# Changing a nanobody against a phage connector protein

The target is the phage gp6-like head-tail connector protein.

Target sequence: MMYTIEQARNILRVDGSDNDEQITALVSAIPDYLTETTGYKAKDGVFSPVALTAGRFILWQWYYGENSDVDKVQRVIDCLLKALPAERAVNES

Starting nanobody, numbered sequentially along the chain: EVQLVESGGGLVQPGGSLRLSCAASGFTFSDYSMSWVRQAPGKGLEWIGRIFTSGKALYNPSLESLVTISRDNSKNTLYLQMNSLRAEDTATYYCARVSKGHPAFLRGLDYWGQGTTVTVSS

The two are predicted to dock like this:
């Protein structure tokens, strides 16, 4: 998992476990989103600091949806994705 | 030109199952996330789910037990399997392409099909 459930709750500023199932599903899809948009793949399950930072904003936007500042969050995500090195998808093992 | 064509809709009895298809053309299907969205008569749009290029799918939590999204990149086709259908699932079902890089679920759907109608009725 890219984040533990406790880390994800902290990122989202959520108290308690009532939303853990939803949060876990969102966290589990962040790597697929990163690969789709940039080619990035974690090496041996280890995510780079830039990937971890991008994931926090992606998780926030997915969880809060229209209750987030969508345009501002989108711009931050776009900037971070540009900084994320393209994963060597052809050489993946 | 980008085209998305849904099929497989129709009349089904409560408790039944149905598989919808979405044939894609005019773009490299394997490069894009795809979404299913539905609209019940007189209601707003309801996001069903998104399937990533990897085949990983995320679902609307309220629908997760009822639906399965899959894709066959070799046939340029997106699928929606629906089980245990109820009258409240009566809607027009749309497939839509997610514009590249867009993180939001209902925003960034740049091309839509015409929809296929599913009616769940006795």
């Amino acid at each position: 998992m890219m984040y533990t459930i406790e880390q994800a709750r902290n990122i989202l500023r959520v108290d308690g476990s009532d939303n853990d199932e939803q949060i876990t599903a969102l966290v589990s899809a962040i790597p697929d989103y990163l690969t789709e948009t940039t080619g990035y793949k974690a090496k041996d399950g280890v995510f780079s600091p830039v990937a971890l930072t991008a994931g926090r904003f992606i998780l926030w936007q997915w969880y809060y949806g229209e209750n987030s500042d969508v345009d501002k969050v989108q711009r931050v995500i776009d900037c971070l994705l540009k900084a994320l090195p393209a994963e060597r998808a052809v050489n993946e093992s | 030109e980008v085209q998305l064509v849904e099929s497989g809709g129709g009349l089904v009895q409560p408790g039944g199952s149905l598989r919808l298809s979405c044939a894609a053309s005019g773009f490299t299907f394997s490069d894009y996330s795809m979404s299913w969205v539905r609209q019940a008569p007189g209601k707003g749009l309801e996001w069903i789910g998104r399937i990533f290029t990897s085949g990983k799918a995320l679902y609307n939590p309220s629908l997760e037990s009822l639906v399965t999204i899959s894709r066959d990149n070799s046939k340029n086709t997106l699928y929606l399997q629906m089980n245990s259908l109820r009258a409240e699932d009566t809607a027009t079902y749309y497939c839509a392409r997610v514009s590249k890089g867009h993180p939001a679920f209902l925003r960034g759907l740049d091309y839509w099909g015409q929809g296929t109608t599913v009616t769940v009725s006795s």

Every structure and outcome here comes from a computed prediction, not from a measurement of binding.

## 1. K56V + G101Y + H102L

This mutant ranks far lower than the starting nanobody, which remains the template, the best design so far. In the template, K56 of the binder's CDR2 loop hydrogen-bonds to target S28 and lies against S28, A29 and D32. In CDR3, the G101 backbone bonds to target Y33, while H102 only grazes the surface. The model cannot place the mutant reliably, and no single change can be blamed.

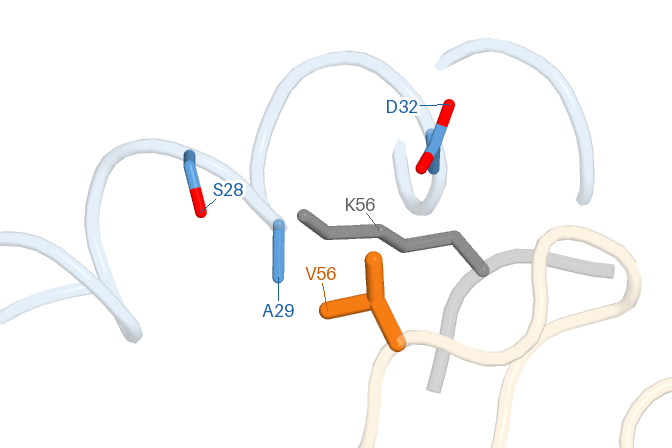
K56V near target S28, A29 and D32, with the old side chain gray, the new one orange and target residues blue. These views use one predicted model apiece and draw its polar contacts as dashes; the text counts only contacts that most of the models share.

## 2. H102L + P103V + F105P

With these CDR3 changes, the modelled interaction gets weaker. Binder P103 normally nestles against target Y33, Q74 and I77, and F105 leans on target W62. Proline at 105 removes an aromatic ring and restricts the backbone, which might distort the loop, but the mutant's placement is too uncertain to tell.

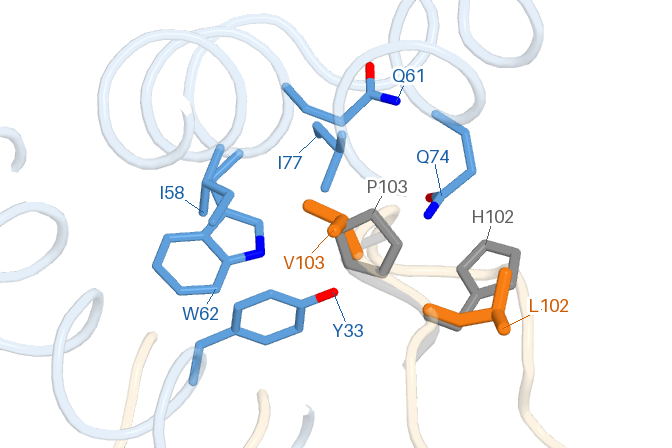
P103V and H102L with target Y33, W62, Q74 and I77.

## 3. S54H

S54H alone makes the nanobody far less likely to bind, by the model. The small serine hydrogen-bonds to target D32. No dependable complex emerges with histidine, whose ring may be too bulky to take the hydroxyl's place.

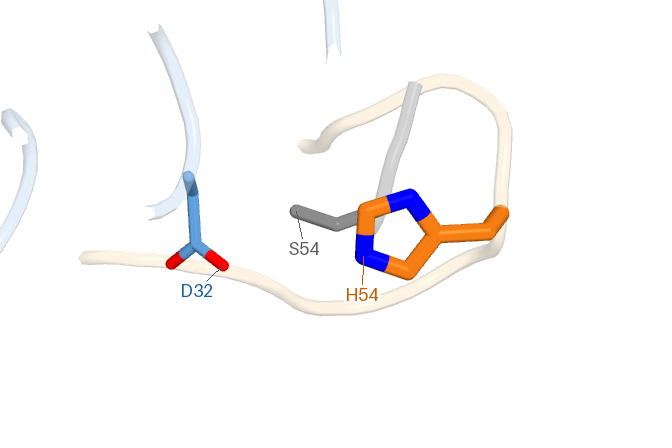
S54H beside target D32.

## 4. F52L + K56S + L58R

The ranking falls sharply, leaving no trustworthy structure. In the template, F52 covers target A29, D32, Y33 and W62, and L58 rests on target A25, L26, A29 and W62. Shrinking F52 and putting a charge on this largely nonpolar patch could both hurt, as could shortening K56.

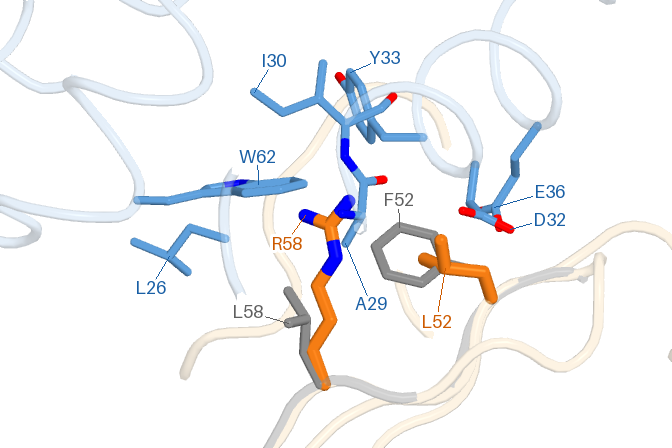
L58R and F52L laid onto the template's pose, near target L26, A29, Y33 and W62.

## 5. K56P

The modelled interaction becomes much weaker with K56P, and the binding geometry is unresolved. Proline cannot reproduce lysine's hydrogen bond to target S28 or its reach along A29 and D32. It may also strain CDR2.

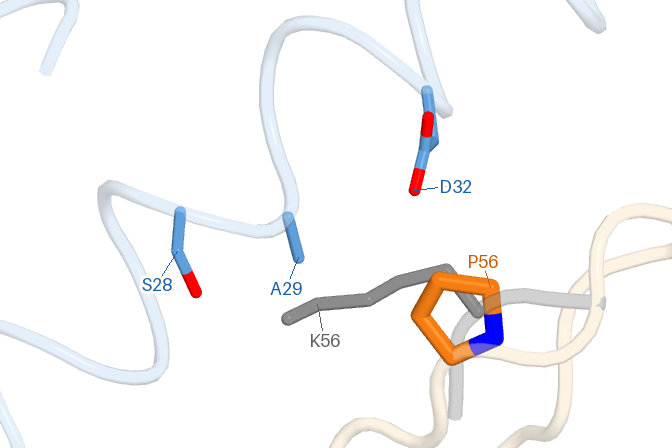
K56P with target S28, A29 and D32.

## 6. R50Y

R50Y ranks far lower. Binder R50 forms a salt bridge with target E36, which neutral tyrosine cannot do. Without a reliable structure, it is unclear whether the lost charge or a poorly fitting ring matters more.

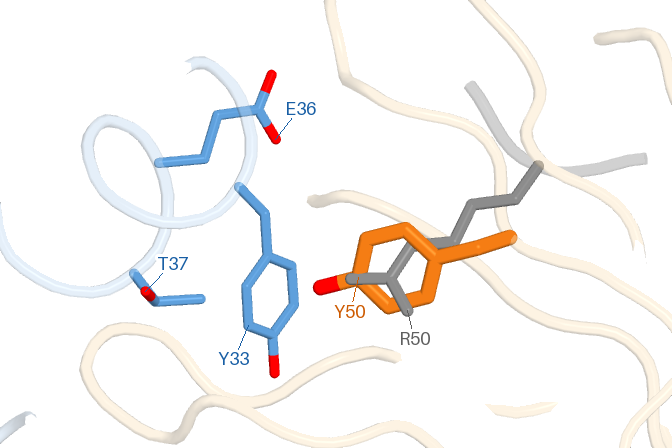
R50Y near target Y33, E36 and T37.

## 7. A104S

A104S ranks higher and becomes the template. Alanine only brushes target Q61, and serine brushes both Q61 and E66. A hydroxyl may suit these polar neighbours, though such faint contacts hardly explain the gain. The salt bridge from binder R50 to target E36 also disappears, suggesting that R50Y suffers from more than losing that bridge.

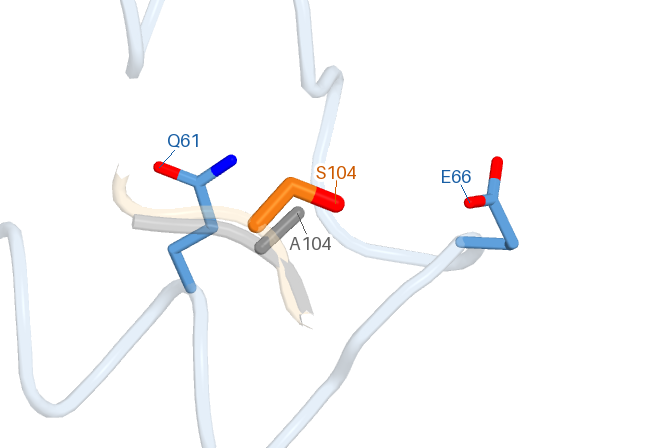
A104S beside target Q61 and E66.

## 8. K56I + L58W + P103R

By the model, this mutant is far less likely to bind, and it has no convincing position on the target. Isoleucine cannot keep K56's hydrogen bond to target S28, and tryptophan may overfill L58's space. Arginine brings a long, charged side chain to where P103 meets target Q61, Q74 and I77. Any of these could contribute.

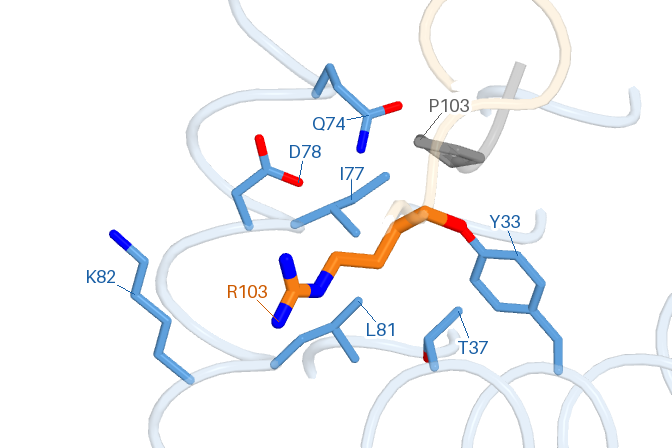
P103R among target Y33, Q74, I77 and D78.

## 9. K56M + G101N

This pair ranks far below the template. Methionine approaches lysine's length but lacks the amino group for bonding to target S28. Asparagine might disturb the backbone shape that lets G101 bond to target Y33. Both ideas are tentative, since the predicted complex is unreliable.

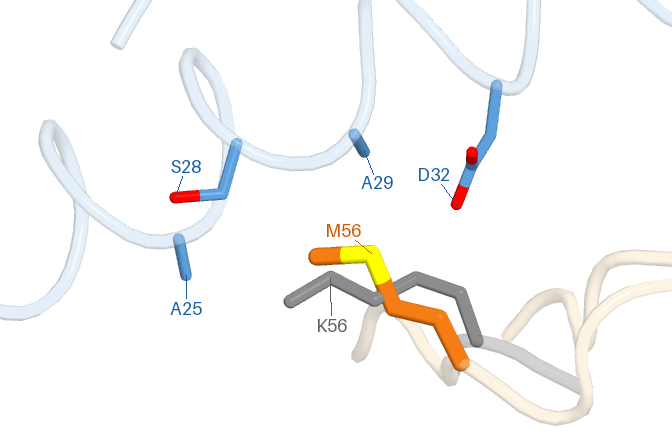
K56M near target A25, S28, A29 and D32.

## 10. T53I + P103V + F105L

The modelled interaction gets stronger, and all three changes enter the template. Binder V103 keeps proline's contacts with target Q61, Q74 and I77 and its backbone bond to W62. It also reaches target Y33 and I58, and the backbones of both V103 and G101 now bond to target Q74.

I53 gives up threonine's side-chain hydrogen bond to target E36 but keeps the backbone one. L105 stays on target W62 while losing L26. The new contacts suggest that valine seats the loop better, helped by a backbone NH that proline lacks, but this mutant does not isolate it. P103V also appears in the lower-ranking mutant 2, so its context seems to matter.

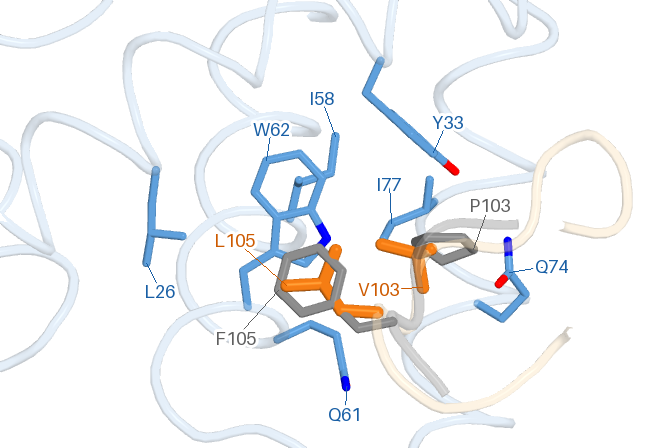
P103V and F105L with target L26, Y33, I58, W62, Q74 and I77.

## 11. H102I + S104R + R107Y

These changes send the ranking far lower. Binder R107 has a salt bridge to target E66 and lies against V70, whereas Y107 makes no lasting contact. R104 takes over both partners and also presses on target Q61, while I102 stays peripheral. Since the interactions mostly just move, the contacts do not explain so large a drop.

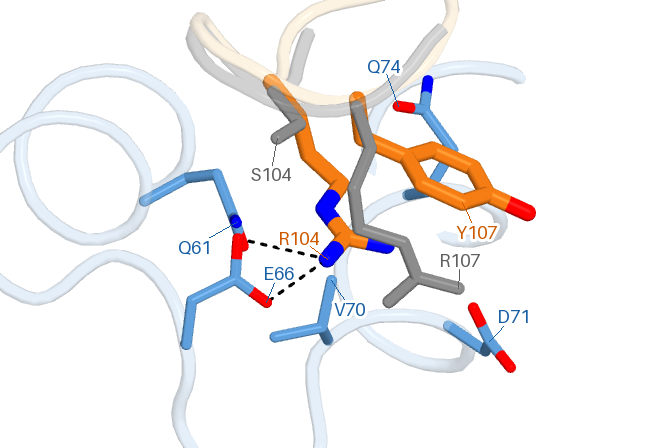
S104R and R107Y near target Q61, E66 and V70.

## 12. R50K + L58M + G101T

The model rates this mutant less likely to bind. M58 holds target A29 and W62 but lets go of A25 and L26, and T101 loses glycine's backbone bond to target Y33. K50, like the arginine it replaces, only skims the target.

Elsewhere, binder F52 leaves target W62, and S54 loses its bond to target D32. New polar contacts, including a salt bridge from K56 to D32, apparently do not make up for these losses.

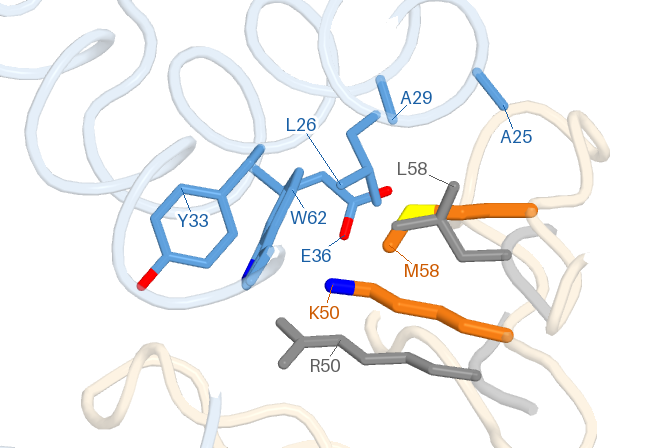
L58M and R50K with target A25, L26, A29, Y33 and W62.

## 13. L106M + R107E

This pair ranks higher, and both changes are carried forward. Binder L106 has only a glancing contact with target E66, and M106 has no consistent partner. E107 still rests on target V70 but gives up arginine's salt bridge to E66. That bridge appears dispensable, though nothing in the contacts accounts for the improvement.

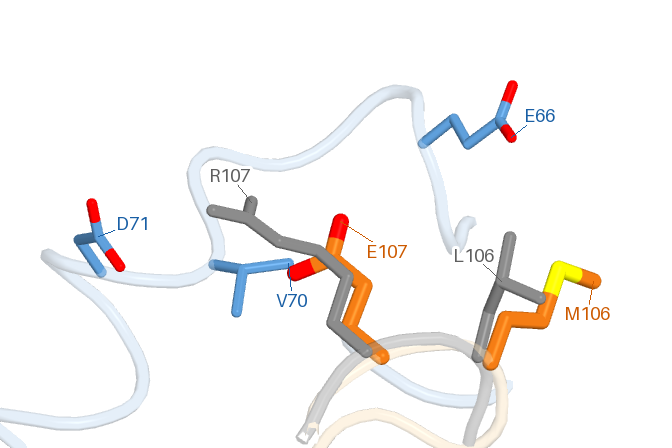
R107E and L106M near target E66, V70 and D71.

## 14. K56S

On its own, K56S weakens the modelled interaction. Lysine's hydrogen bond to target S28 and its packing along S28, A29 and D32 shrink to a light touch on D32. Binder E107 also slips off target V70. Serine is probably too short to span this stretch of helix.

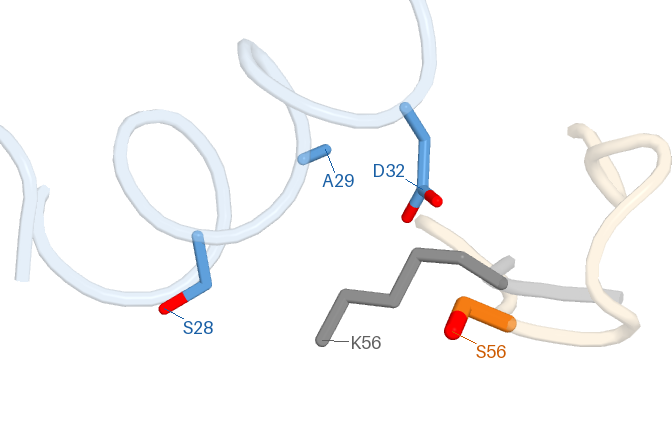
K56S beside target S28, A29 and D32.

## 15. K56S + G101F

Together these rank far lower than the template. S56 now hydrogen-bonds to target D32, but F101 loses the backbone bond to target Y33, keeping the one to Q74. Binder L58 and E107 come away from target A29 and V70, respectively. The drop exceeds that of K56S alone, implicating G101F in this setting, perhaps because the loop needs glycine's small size or flexibility.

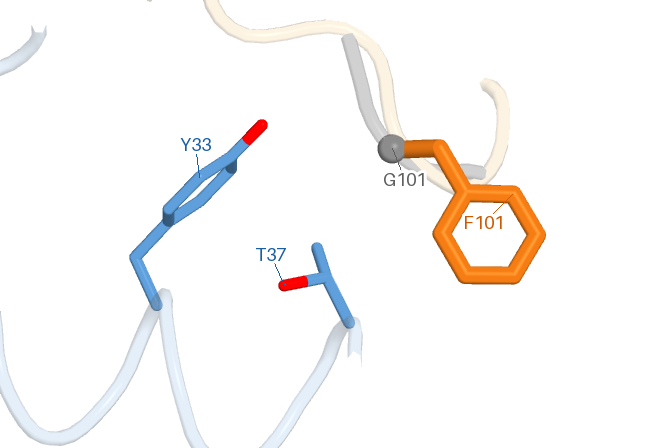
G101F near target Y33 and T37.

## 16. K100P

K100P leaves the ranking about the same and is not kept. Neither lysine nor proline at this CDR3 position makes a persistent contact with the target, which fits the lack of effect.

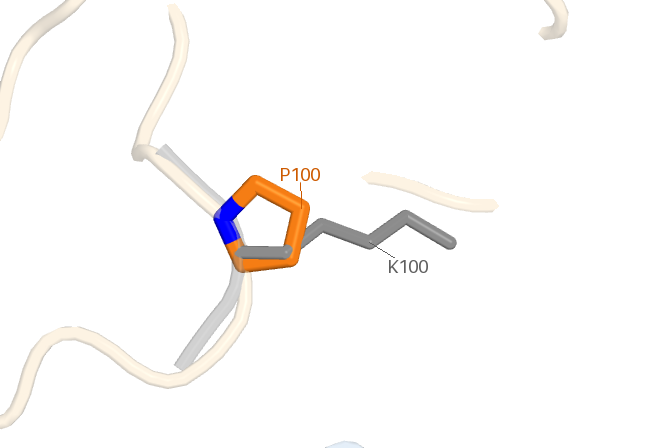
K100P, with no target residue close enough to draw.

## 17. F52E + L58G

Binding becomes far less likely, by the model, which finds no credible arrangement for the complex. Binder F52 and L58 both lie on target W62 and between them cover A25, L26, A29, D32 and Y33. Glycine removes the side chain at 58, while glutamate at 52 would bring a negative charge near target D32 and E36. Lost packing and repulsion are both plausible causes.

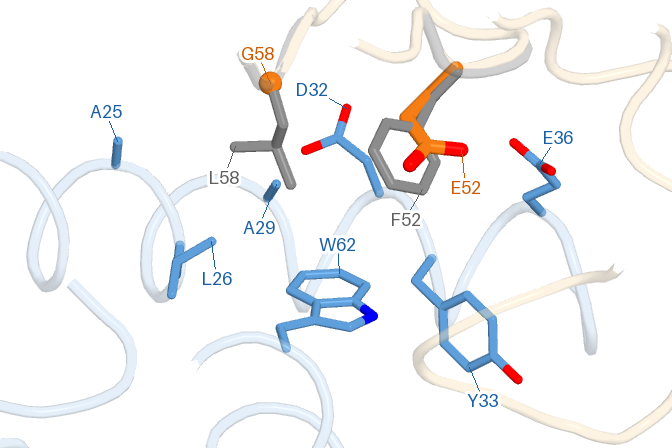
F52E and L58G laid onto the template's pose, near target A29, D32, Y33, E36 and W62.

## 18. H102L

H102L ranks lower. Histidine only grazes target Y33, V70 and Q74, and leucine sits more firmly on Q74. However, binder G101 loses its backbone bond to target Y33, and E107 leaves target V70. The closer local contact may come at the cost of shifting the loop.

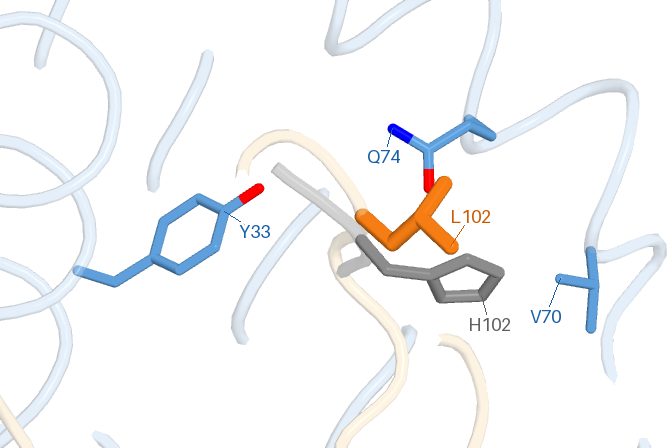
H102L with target Y33, V70 and Q74.

## 19. V103Q

The modelled interaction gets much weaker with V103Q. Valine fits among target Y33, I58, Q74 and I77, with backbone bonds to W62 and Q74. Glutamine trades all this for a backbone bond to Y33. Binder G101 loses its bonds too, and E107 leaves target V70, although R50 regains its bridge to target E36. A longer, polar side chain seems to unseat CDR3 from this mostly hydrophobic site.

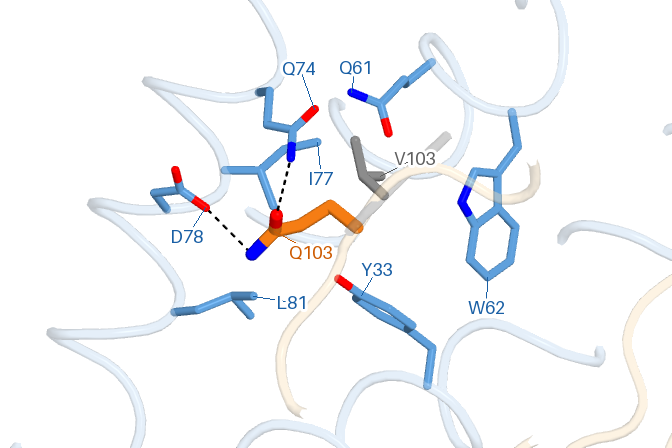
V103Q among target Y33, W62, Q74 and I77.

## The final design and what the target favors

The best design is mutant 13, carrying T53I + P103V + A104S + F105L + L106M + R107E. It ranks far higher than the start, with moderate confidence in its predicted interface.

Final sequence: EVQLVESGGGLVQPGGSLRLSCAASGFTFSDYSMSWVRQAPGKGLEWIGRIFISGKALYNPSLESLVTISRDNSKNTLYLQMNSLRAEDTATYYCARVSKGHVSLMEGLDYWGQGTTVTVSS

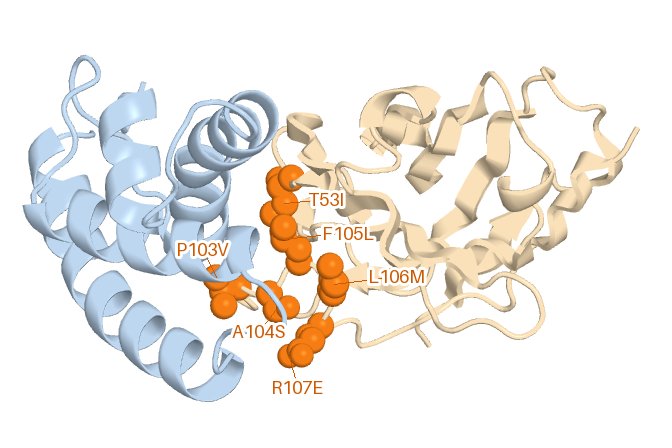
The final complex, with the target pale blue, the binder pale orange and side chains that differ from the start as orange spheres.

In CDR2, the predictions favor keeping aromatic F52 and branched, nonpolar L58 over the target patch formed by A25, L26, A29, Y33 and W62, although neither is ever changed alone. Beside them, they favor small S54 bonding to target D32 and long K56 reaching target S28. Every mutant that replaces K56 ranks lower. Binder S33 and the backbone at 53 hold target E36.

In CDR3, they favor glycine at 101, histidine at 102 and a compact hydrophobic residue at 103, where valine fits against target Y33, I58 and I77 while the loop's backbone bonds to Y33, W62 and Q74. Small, polar serine suits 104, and nonpolar L105 maintains contact with target W62.

The predictions argue against bulk at 54 or 101, tyrosine at 50, long polar side chains at 103 and, less directly, charges at 52 or 58. Salt bridges are a poor guide here: higher-ranking mutants can lose them and lower-ranking ones gain them. The favored binder keeps its hydrophobic packing and the backbone hydrogen bonds of CDR3.